# Designing a minibinder for a Roseateles phasin domain protein

The target is a phasin domain-containing protein from Roseateles.

Target sequence: MPQGRGGTLMSRRQQSASPAASAPPDAGITLMTATVLPIWTRQLRAIQDTVQGGAVDLLSCFAGIMGLQDLLDSEIKAMPADAAHTLALQQLSQELALQCERALVGLQFGDRATQMLDILHDDTQRFSQELPNMAHADAAEAQAWLDALEARYTTDEQRDSHHGESTGPPHNNVEFF

Starting binder: SEKLLRLNKEFREAAKAVMKALQEVEDDPGSEELRDKLVEAVETFVEKYKEFEEEFKEVLKSFQ

This is the structural model for those sequences.
Amino acid sequence: MPQGRGGTLMSRRQQSASPAASAPPDAGITLMTATVLPIWTRQLRAIQDTVQGGAVDLLSCFAGIMGLQDLLDSEIKAMPADAAHTLALQQLSQELALQCERALVGLQFGDRATQMLDILHDDTQRFSQELPNMAHADAAEAQAWLDALEARYTTDEQRDSHHGESTGPPHNNVEFF
Amino acid sequence: SEKLLRLNKEFREAAKAVMKALQEVEDDPGSEELRDKLVEAVETFVEKYKEFEEEFKEVLKSFQ
């Protein structure tokens, strides 16, 4: 209901006569840029954090693998084995296999980083293509842009970063070799 | 056996190469080149693990 407007339109008419007060020609572009660029910056940071965190986690895992390799070296040098020695070898082999599987799963951070990069890349392309149509964009259009971007995210890191949150890397699907 | 010890050593060297590549990626997470080197190091690691595991299973069978 607008009528708000039984209000004296005549009053509005007097100041509305300043059409030169229309927004500067780049006001919409400035608003869109100021709204969207900080989100892209946070997405880039989330990608770097995902790669760095994945590398750190795997360094810990591979240090454990090398420790098991050292124990296996010692047990193999003690061959020929008796029954207790054979059991120890079997247990070390099982533990090594488990840690190798965990390491290979942990490499999934690369696939997550690629997914995050692809979505950000596509959004920068979409922004470039829509620049000619942004001269009169307002806050609602800027928010609609961010909502459309958020709807495309495939990872929790992206969603959390979009809203200014910081989280540890999530676990994705397991992949074994 | 001496073959098994040699394969374990090669496997350990492959693990060291992965750790070096991981450290490089941690220090420069934006570098695609370093991530590609990591992939190569992991591929070698997987191959050496499979070679070691196959021989290890054969040696353990000989004790049963």

All the structures and outcomes here come from model predictions, and none has been measured in the lab.

1. With the starting binder as the reference, the first candidate is F11->L/R12->H/V42->F/F45->V. Binder F11 touches target Q69 and L96, and R12 lies against M66 and Q69 while forming a salt bridge with D70. On the second helix, V42 meets target L107, and F45 meets F62, I65 and C100. Predicted binding is sharply reduced. The model cannot place this candidate reliably. Losing two aromatic rings and a salt bridge could explain that, but the effects cannot be separated.

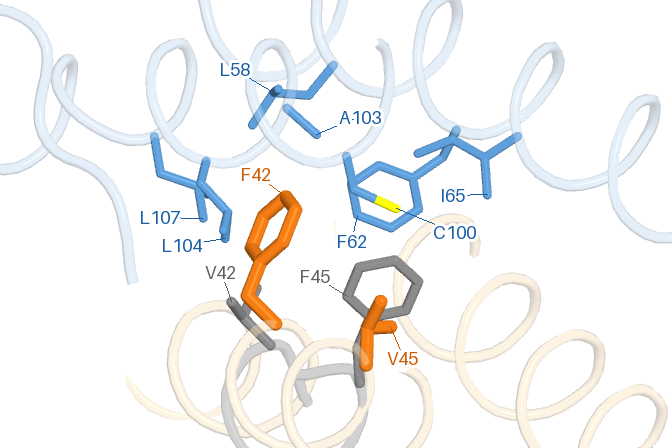
V42->F/F45->V laid onto the reference pose near target F62, I65, C100 and L107, with old side chains in gray, new ones in orange and target residues in blue. Here and below, any dashes link polar atoms that lie close in one sampled model; some don't hold up in repeat predictions, and the text doesn't count them.

2. P29->M replaces the proline in the loop between the binder's helices, which rests on target V51. This candidate is much less likely to bind, by the model. No dependable pose emerges. Methionine is also hydrophobic, so the missing ingredient may be proline's ring, which restricts the backbone and could hold the turn in shape.

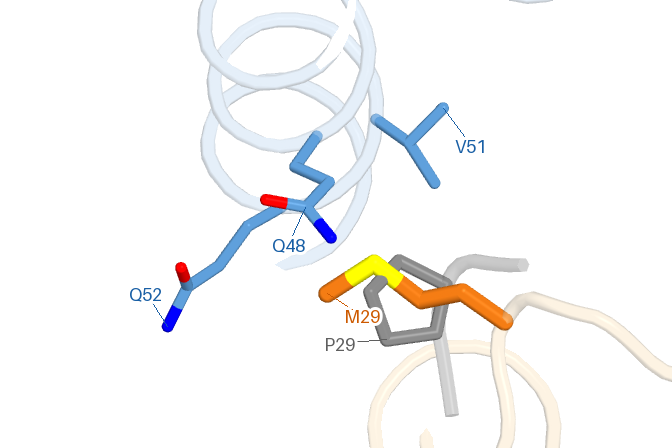
P29->M beside target Q48, V51 and Q52.

3. R12->Y changes only the binder arginine that lies along target M66 and Q69 and pairs with D70. The substitution is predicted to weaken binding greatly. The pose is again uncertain, but tyrosine cannot supply a positive charge to D70, which suggests that the salt bridge matters.

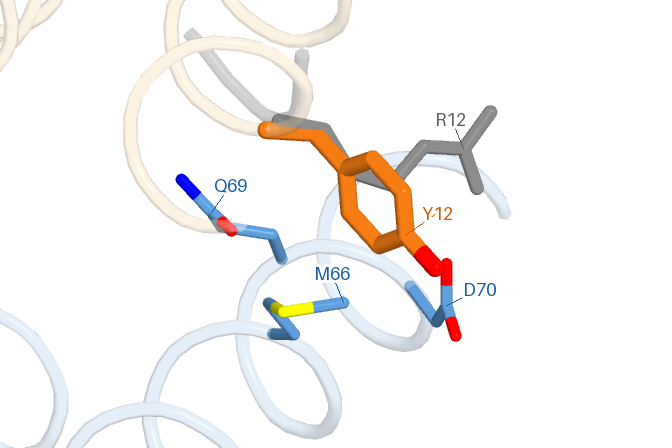
R12->Y beside target M66, Q69 and D70.

4. A15->T alters a small residue on the binder's first helix that touches target M66. Predicted binding is improved, and this candidate becomes the reference. T15 keeps M66, reaches F62 and hydrogen-bonds to Q69, while binder F52 picks up target L96. Threonine probably suits this mixed patch because it offers a methyl group to the nonpolar side chains and a hydroxyl to the glutamine.

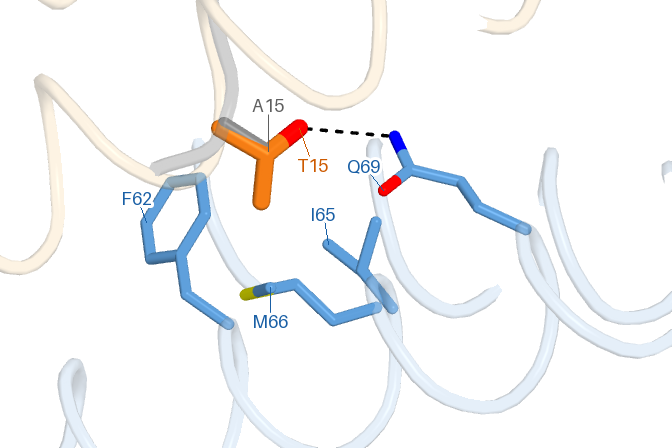
A15->T among target F62, I65, M66 and Q69.

5. P29->L puts leucine in the binder's loop, where the reference proline touches target Q48, V51 and Q52. The candidate underperforms badly in silico. L29 keeps only V51, and nearby binder E26 loses its backbone hydrogen bond to Q52 and its contact with V56, despite some gains elsewhere. As with methionine, a hydrophobic side chain seems unable to stand in for proline's shape.

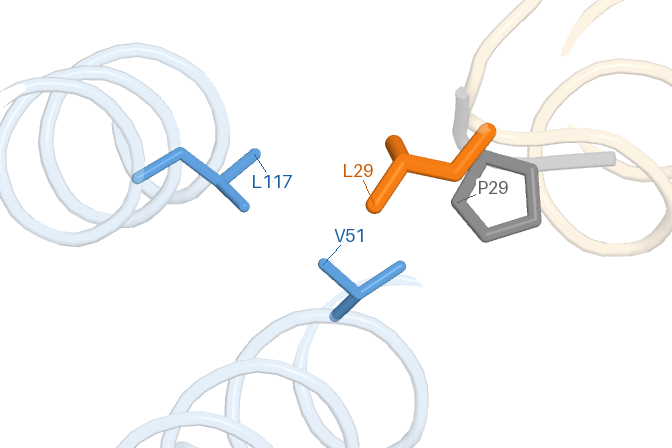
P29->L with target V51 and L117, the old binder laid onto the new pose.

6. Next comes R12->K/E26->I/V46->M/F63->L. Binder R12 pairs with target D70, and E26 touches V56 and makes a backbone hydrogen bond with Q52. V46 meets target L104, while F63 covers M79, P80 and A81. The set is predicted to strengthen binding, and all four substitutions join T15 in the new reference. K12 preserves the salt bridge, M46 stays on L104, and L63 only grazes the target. I26 keeps the backbone bond and spreads over A55, V56 and L59. Trading a charge for a hydrocarbon on that nonpolar patch is a plausible source of the gain, though no candidate tests it alone.

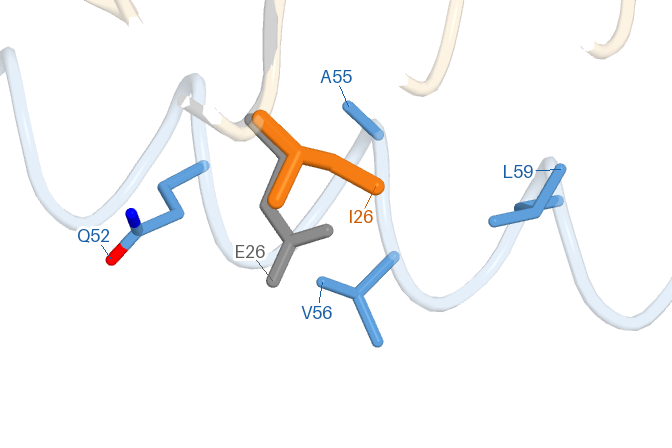
E26->I against target Q52, A55, V56 and L59.

7. In N8->S/L22->I/R35->S/Y49->H, the outgoing N8 hydrogen-bonds to the backbone of target Q69, and L22 sits against A55, L58 and L59. Binder R35 touches target V51, and Y49 touches L96 and C100. Predicted binding is reduced. S8 bonds to D73 instead and I22 adds F62, but S35 has no lasting contact and H49 exchanges L96 for A97. Binder F52 loses L96 too, so poorer coverage of that leucine may contribute.

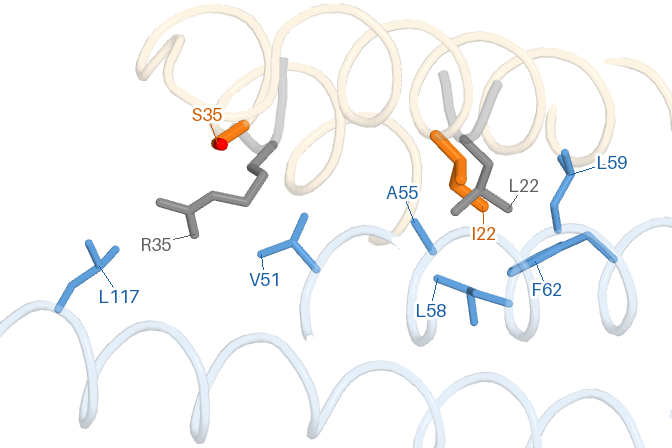
L22->I/R35->S near target V51, A55, L58, L59 and F62.

8. L22->M/V42->F/V59->I/L63->V swaps one hydrophobic residue for another throughout. Binder L22 meets target A55, L58 and L59, V42 meets L107, V59 meets M79, and L63 brushes M79, T86 and L89. The model rates this candidate far less likely to bind. M22 trades A55 for F62, while I59 and V63 change little. F42 reaches F62, A103, L104 and L107, but binder M46, F52 and L60 all lose contacts. The larger ring may crowd its neighbors, although its role is not isolated.

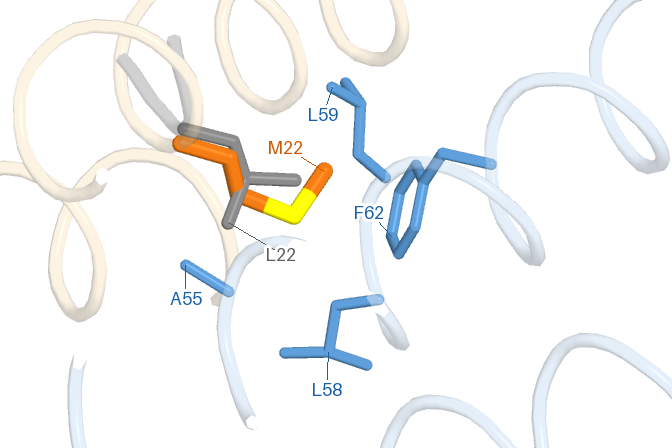
L22->M beside target A55, L58, L59 and F62.

9. The candidate L4->F/F11->V/P29->Y/V42->F changes the binder residues that touch target I76 (L4), Q69 and L96 (F11), V51 and Q52 (P29), and L107 (V42). In silico, it falls well short of the reference. F4 stays on I76 and F42 again spreads widely, but V11 no longer reaches L96. Y29 shifts from Q52 to Q48, and binder I26 loses its backbone bond to Q52. Given the single substitutions at position 29, the loss of proline is a likely contributor.

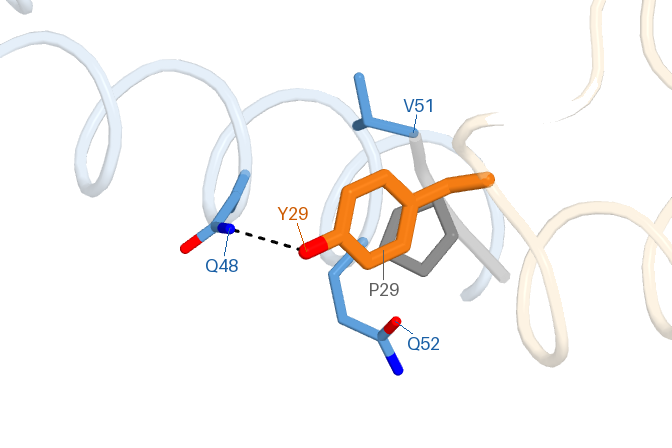
P29->Y next to target Q48, V51 and Q52.

10. N8->Y enlarges the binder residue that hydrogen-bonds to the backbone of target Q69. The change is predicted to weaken binding. Y8 keeps that bond, adds hydrogen bonding to D73 and lies against L72, D73 and I76. However, binder L4 and L5 both lose I76, and L5 also loses K77. The ring appears to win its contacts by displacing the start of its own helix.

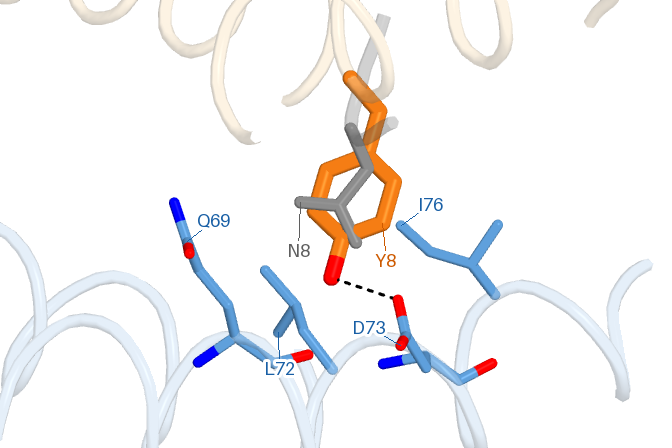
N8->Y with target Q69, L72, D73 and I76.

11. L4->Y/F11->Q/P29->L/V59->L spans the length of the interface. In the reference, binder L4 touches target I76, F11 touches Q69 and L96, P29 touches V51 and Q52, and V59 touches M79. Predicted binding drops steeply. The model finds no trustworthy placement. P29->L was costly on its own, and a polar glutamine in place of the ring facing L96 may add to the damage.

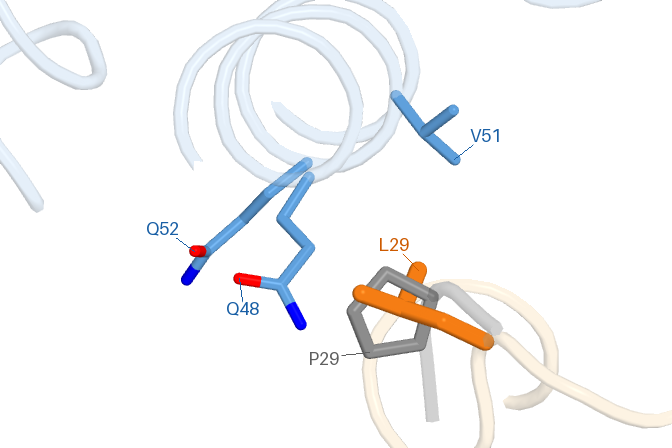
P29->L near target Q48, V51 and Q52.

12. N8->Y/R35->N/V39->A/E58->K alters binder N8, which bonds to the target's Q69 backbone, and R35, which touches V51. Neither V39 nor E58 has a steady partner on the target. This candidate is predicted to bind far more weakly. Y8 again settles against L72, D73 and I76 at the expense of L4 and L5 contacts. N35 scarcely reaches V51, and binder K12 switches its salt bridge from D70 to D73. A39 and K58 remain off the interface, so any effect of theirs is presumably indirect, perhaps through the binder's fold.

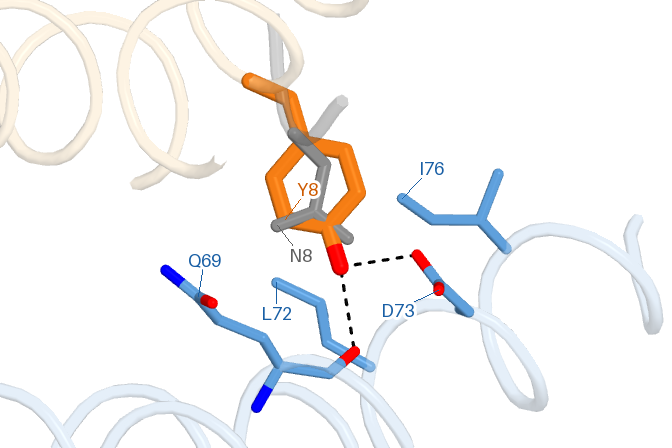
N8->Y beside target Q69, L72, D73 and I76.

13. L4->N/L22->E/F45->M/F52->L replaces hydrophobic residues on both binder helices. L4 meets target I76, and L22 meets A55, L58 and L59. F45 covers target F62, I65 and C100, while F52 covers L72, I76 and L96. The candidate underperforms by a wide margin in silico. Its pose is too uncertain to read contacts from. Making two leucines polar while removing two rings probably leaves a poor match for this oily surface.

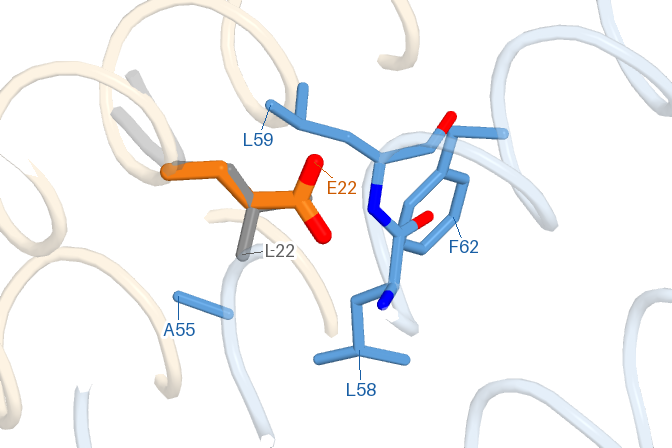
L22->E near target A55, L58, L59 and F62.

14. In L22->E/V25->L/V42->W/L60->Q, the outgoing residues touch target A55, L58 and L59 (L22), A55 (V25), L107 (V42), and L89 and Q90 (L60). By the model, the result is less likely to bind. E22 hydrogen-bonds to the L59 backbone, L25 extends to V51 and F109, and W42 reaches the same residues that F42 did. Q60 loses L89, while binder M46, F52 and F56 each give up a hydrophobic partner. Those losses, along with a charge among leucines, may outweigh the gains.

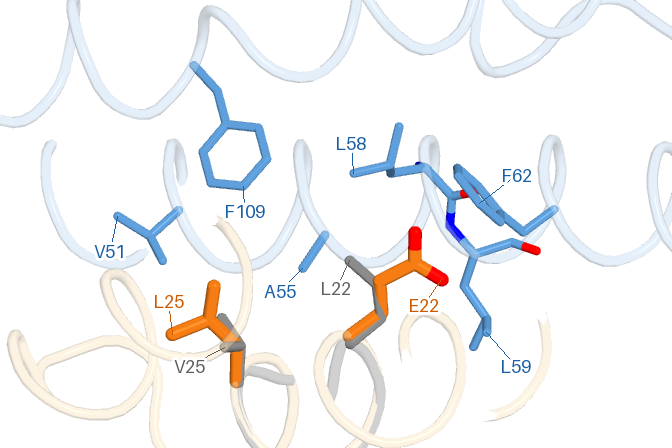
L22->E/V25->L among target V51, A55, L58, L59, F62 and F109.

15. L5->F/L22->E/P29->L/R35->P changes binder L5, which touches target I76 and K77, and L22, which touches A55, L58 and L59. It also replaces P29 and R35, both resting on V51, with P29 meeting Q52 as well. Predicted binding is greatly reduced. F5 adds D73, and E22 and L29 retain the old partners, but P35 has no steady contact and binder I26 loses its bond to Q52. These modest shifts hardly explain so large a drop. The likelier costs are a charge on a nonpolar patch, a loop without its proline, and a new proline disturbing the second helix.

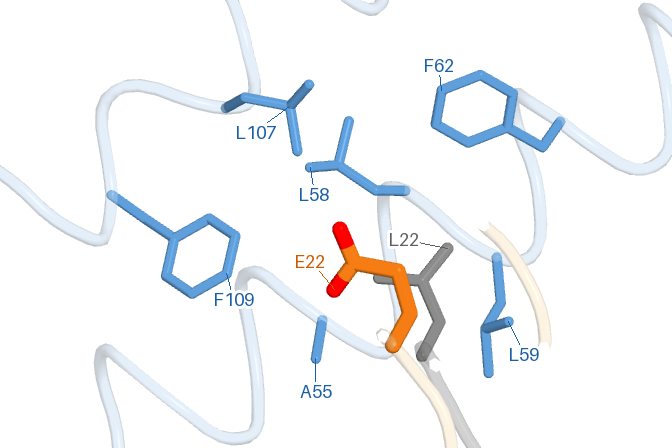
L22->E with target A55, L58, L59, F62, L107 and F109.

16. L22->Q/I26->L/F45->Y/F56->L alters binder L22 and I26, which together cover target A55, V56, L58 and L59. On the second helix, F45 meets target F62, I65 and C100, and F56 meets L72, L89 and S93. The set is predicted to weaken binding severely. Q22 keeps its neighbors, but L26 loses V56, L59 and the backbone bond to Q52. Y45 retains only F62, and L56 only S93. Even conservative substitutions seem to loosen the fit here, though none can be blamed individually.

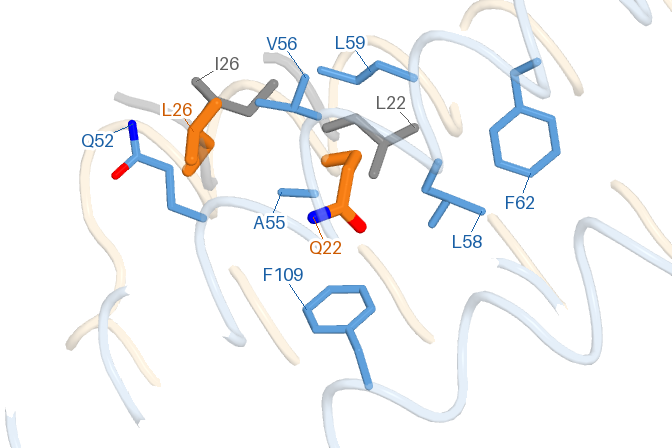
L22->Q/I26->L near target Q52, A55, V56, L58, L59 and F62.

The best design overall is candidate 6, which carries R12->K/A15->T/E26->I/V46->M/F63->L. Its predicted binding is far better than that of the starting binder, and the model is confident about its interface.

Final binder: SEKLLRLNKEFKEATKAVMKALQEVIDDPGSEELRDKLVEAVETFMEKYKEFEEEFKEVLKSLQ

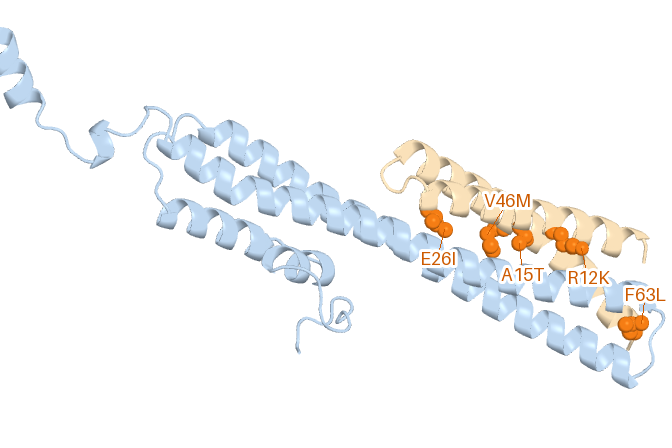
The final complex, with the target in pale blue, the binder in pale orange and the side chains that differ from the start as orange spheres.

For this target, the predictions favor a closely fitted hydrophobic face across both binder helices. On the first, L4 and L5 cover target I76, F11 meets L96, and V18 and M19 meet F62. Binder L22, V25 and I26 suit the nonpolar patch from target A55 to L59. On the second helix, aromatic F45, Y49, F52 and F56 cover target F62, I65, L72, L89, L96 and C100. They are flanked by aliphatic V42 and M46 on target L107 and L104, and by V59 and L60 on M79 and L89.

The favored polar residues are few and specific. Binder position 12 does best with a positive charge for target D70, position 15 with a threonine that bonds to Q69, and position 8 with a compact asparagine that reaches the Q69 backbone. In the loop, the model prefers proline at 29, beside target V51 and Q52.

The clearest things to avoid, by these predictions, are replacing P29 and putting tyrosine at 8 or 12, since each was tested alone. Polar residues at 22, large rings at 42 and smaller side chains at the aromatic positions also look unfavorable, but they appear only in combinations. Extra contacts at one position are a poor guide, because here they often come with losses elsewhere.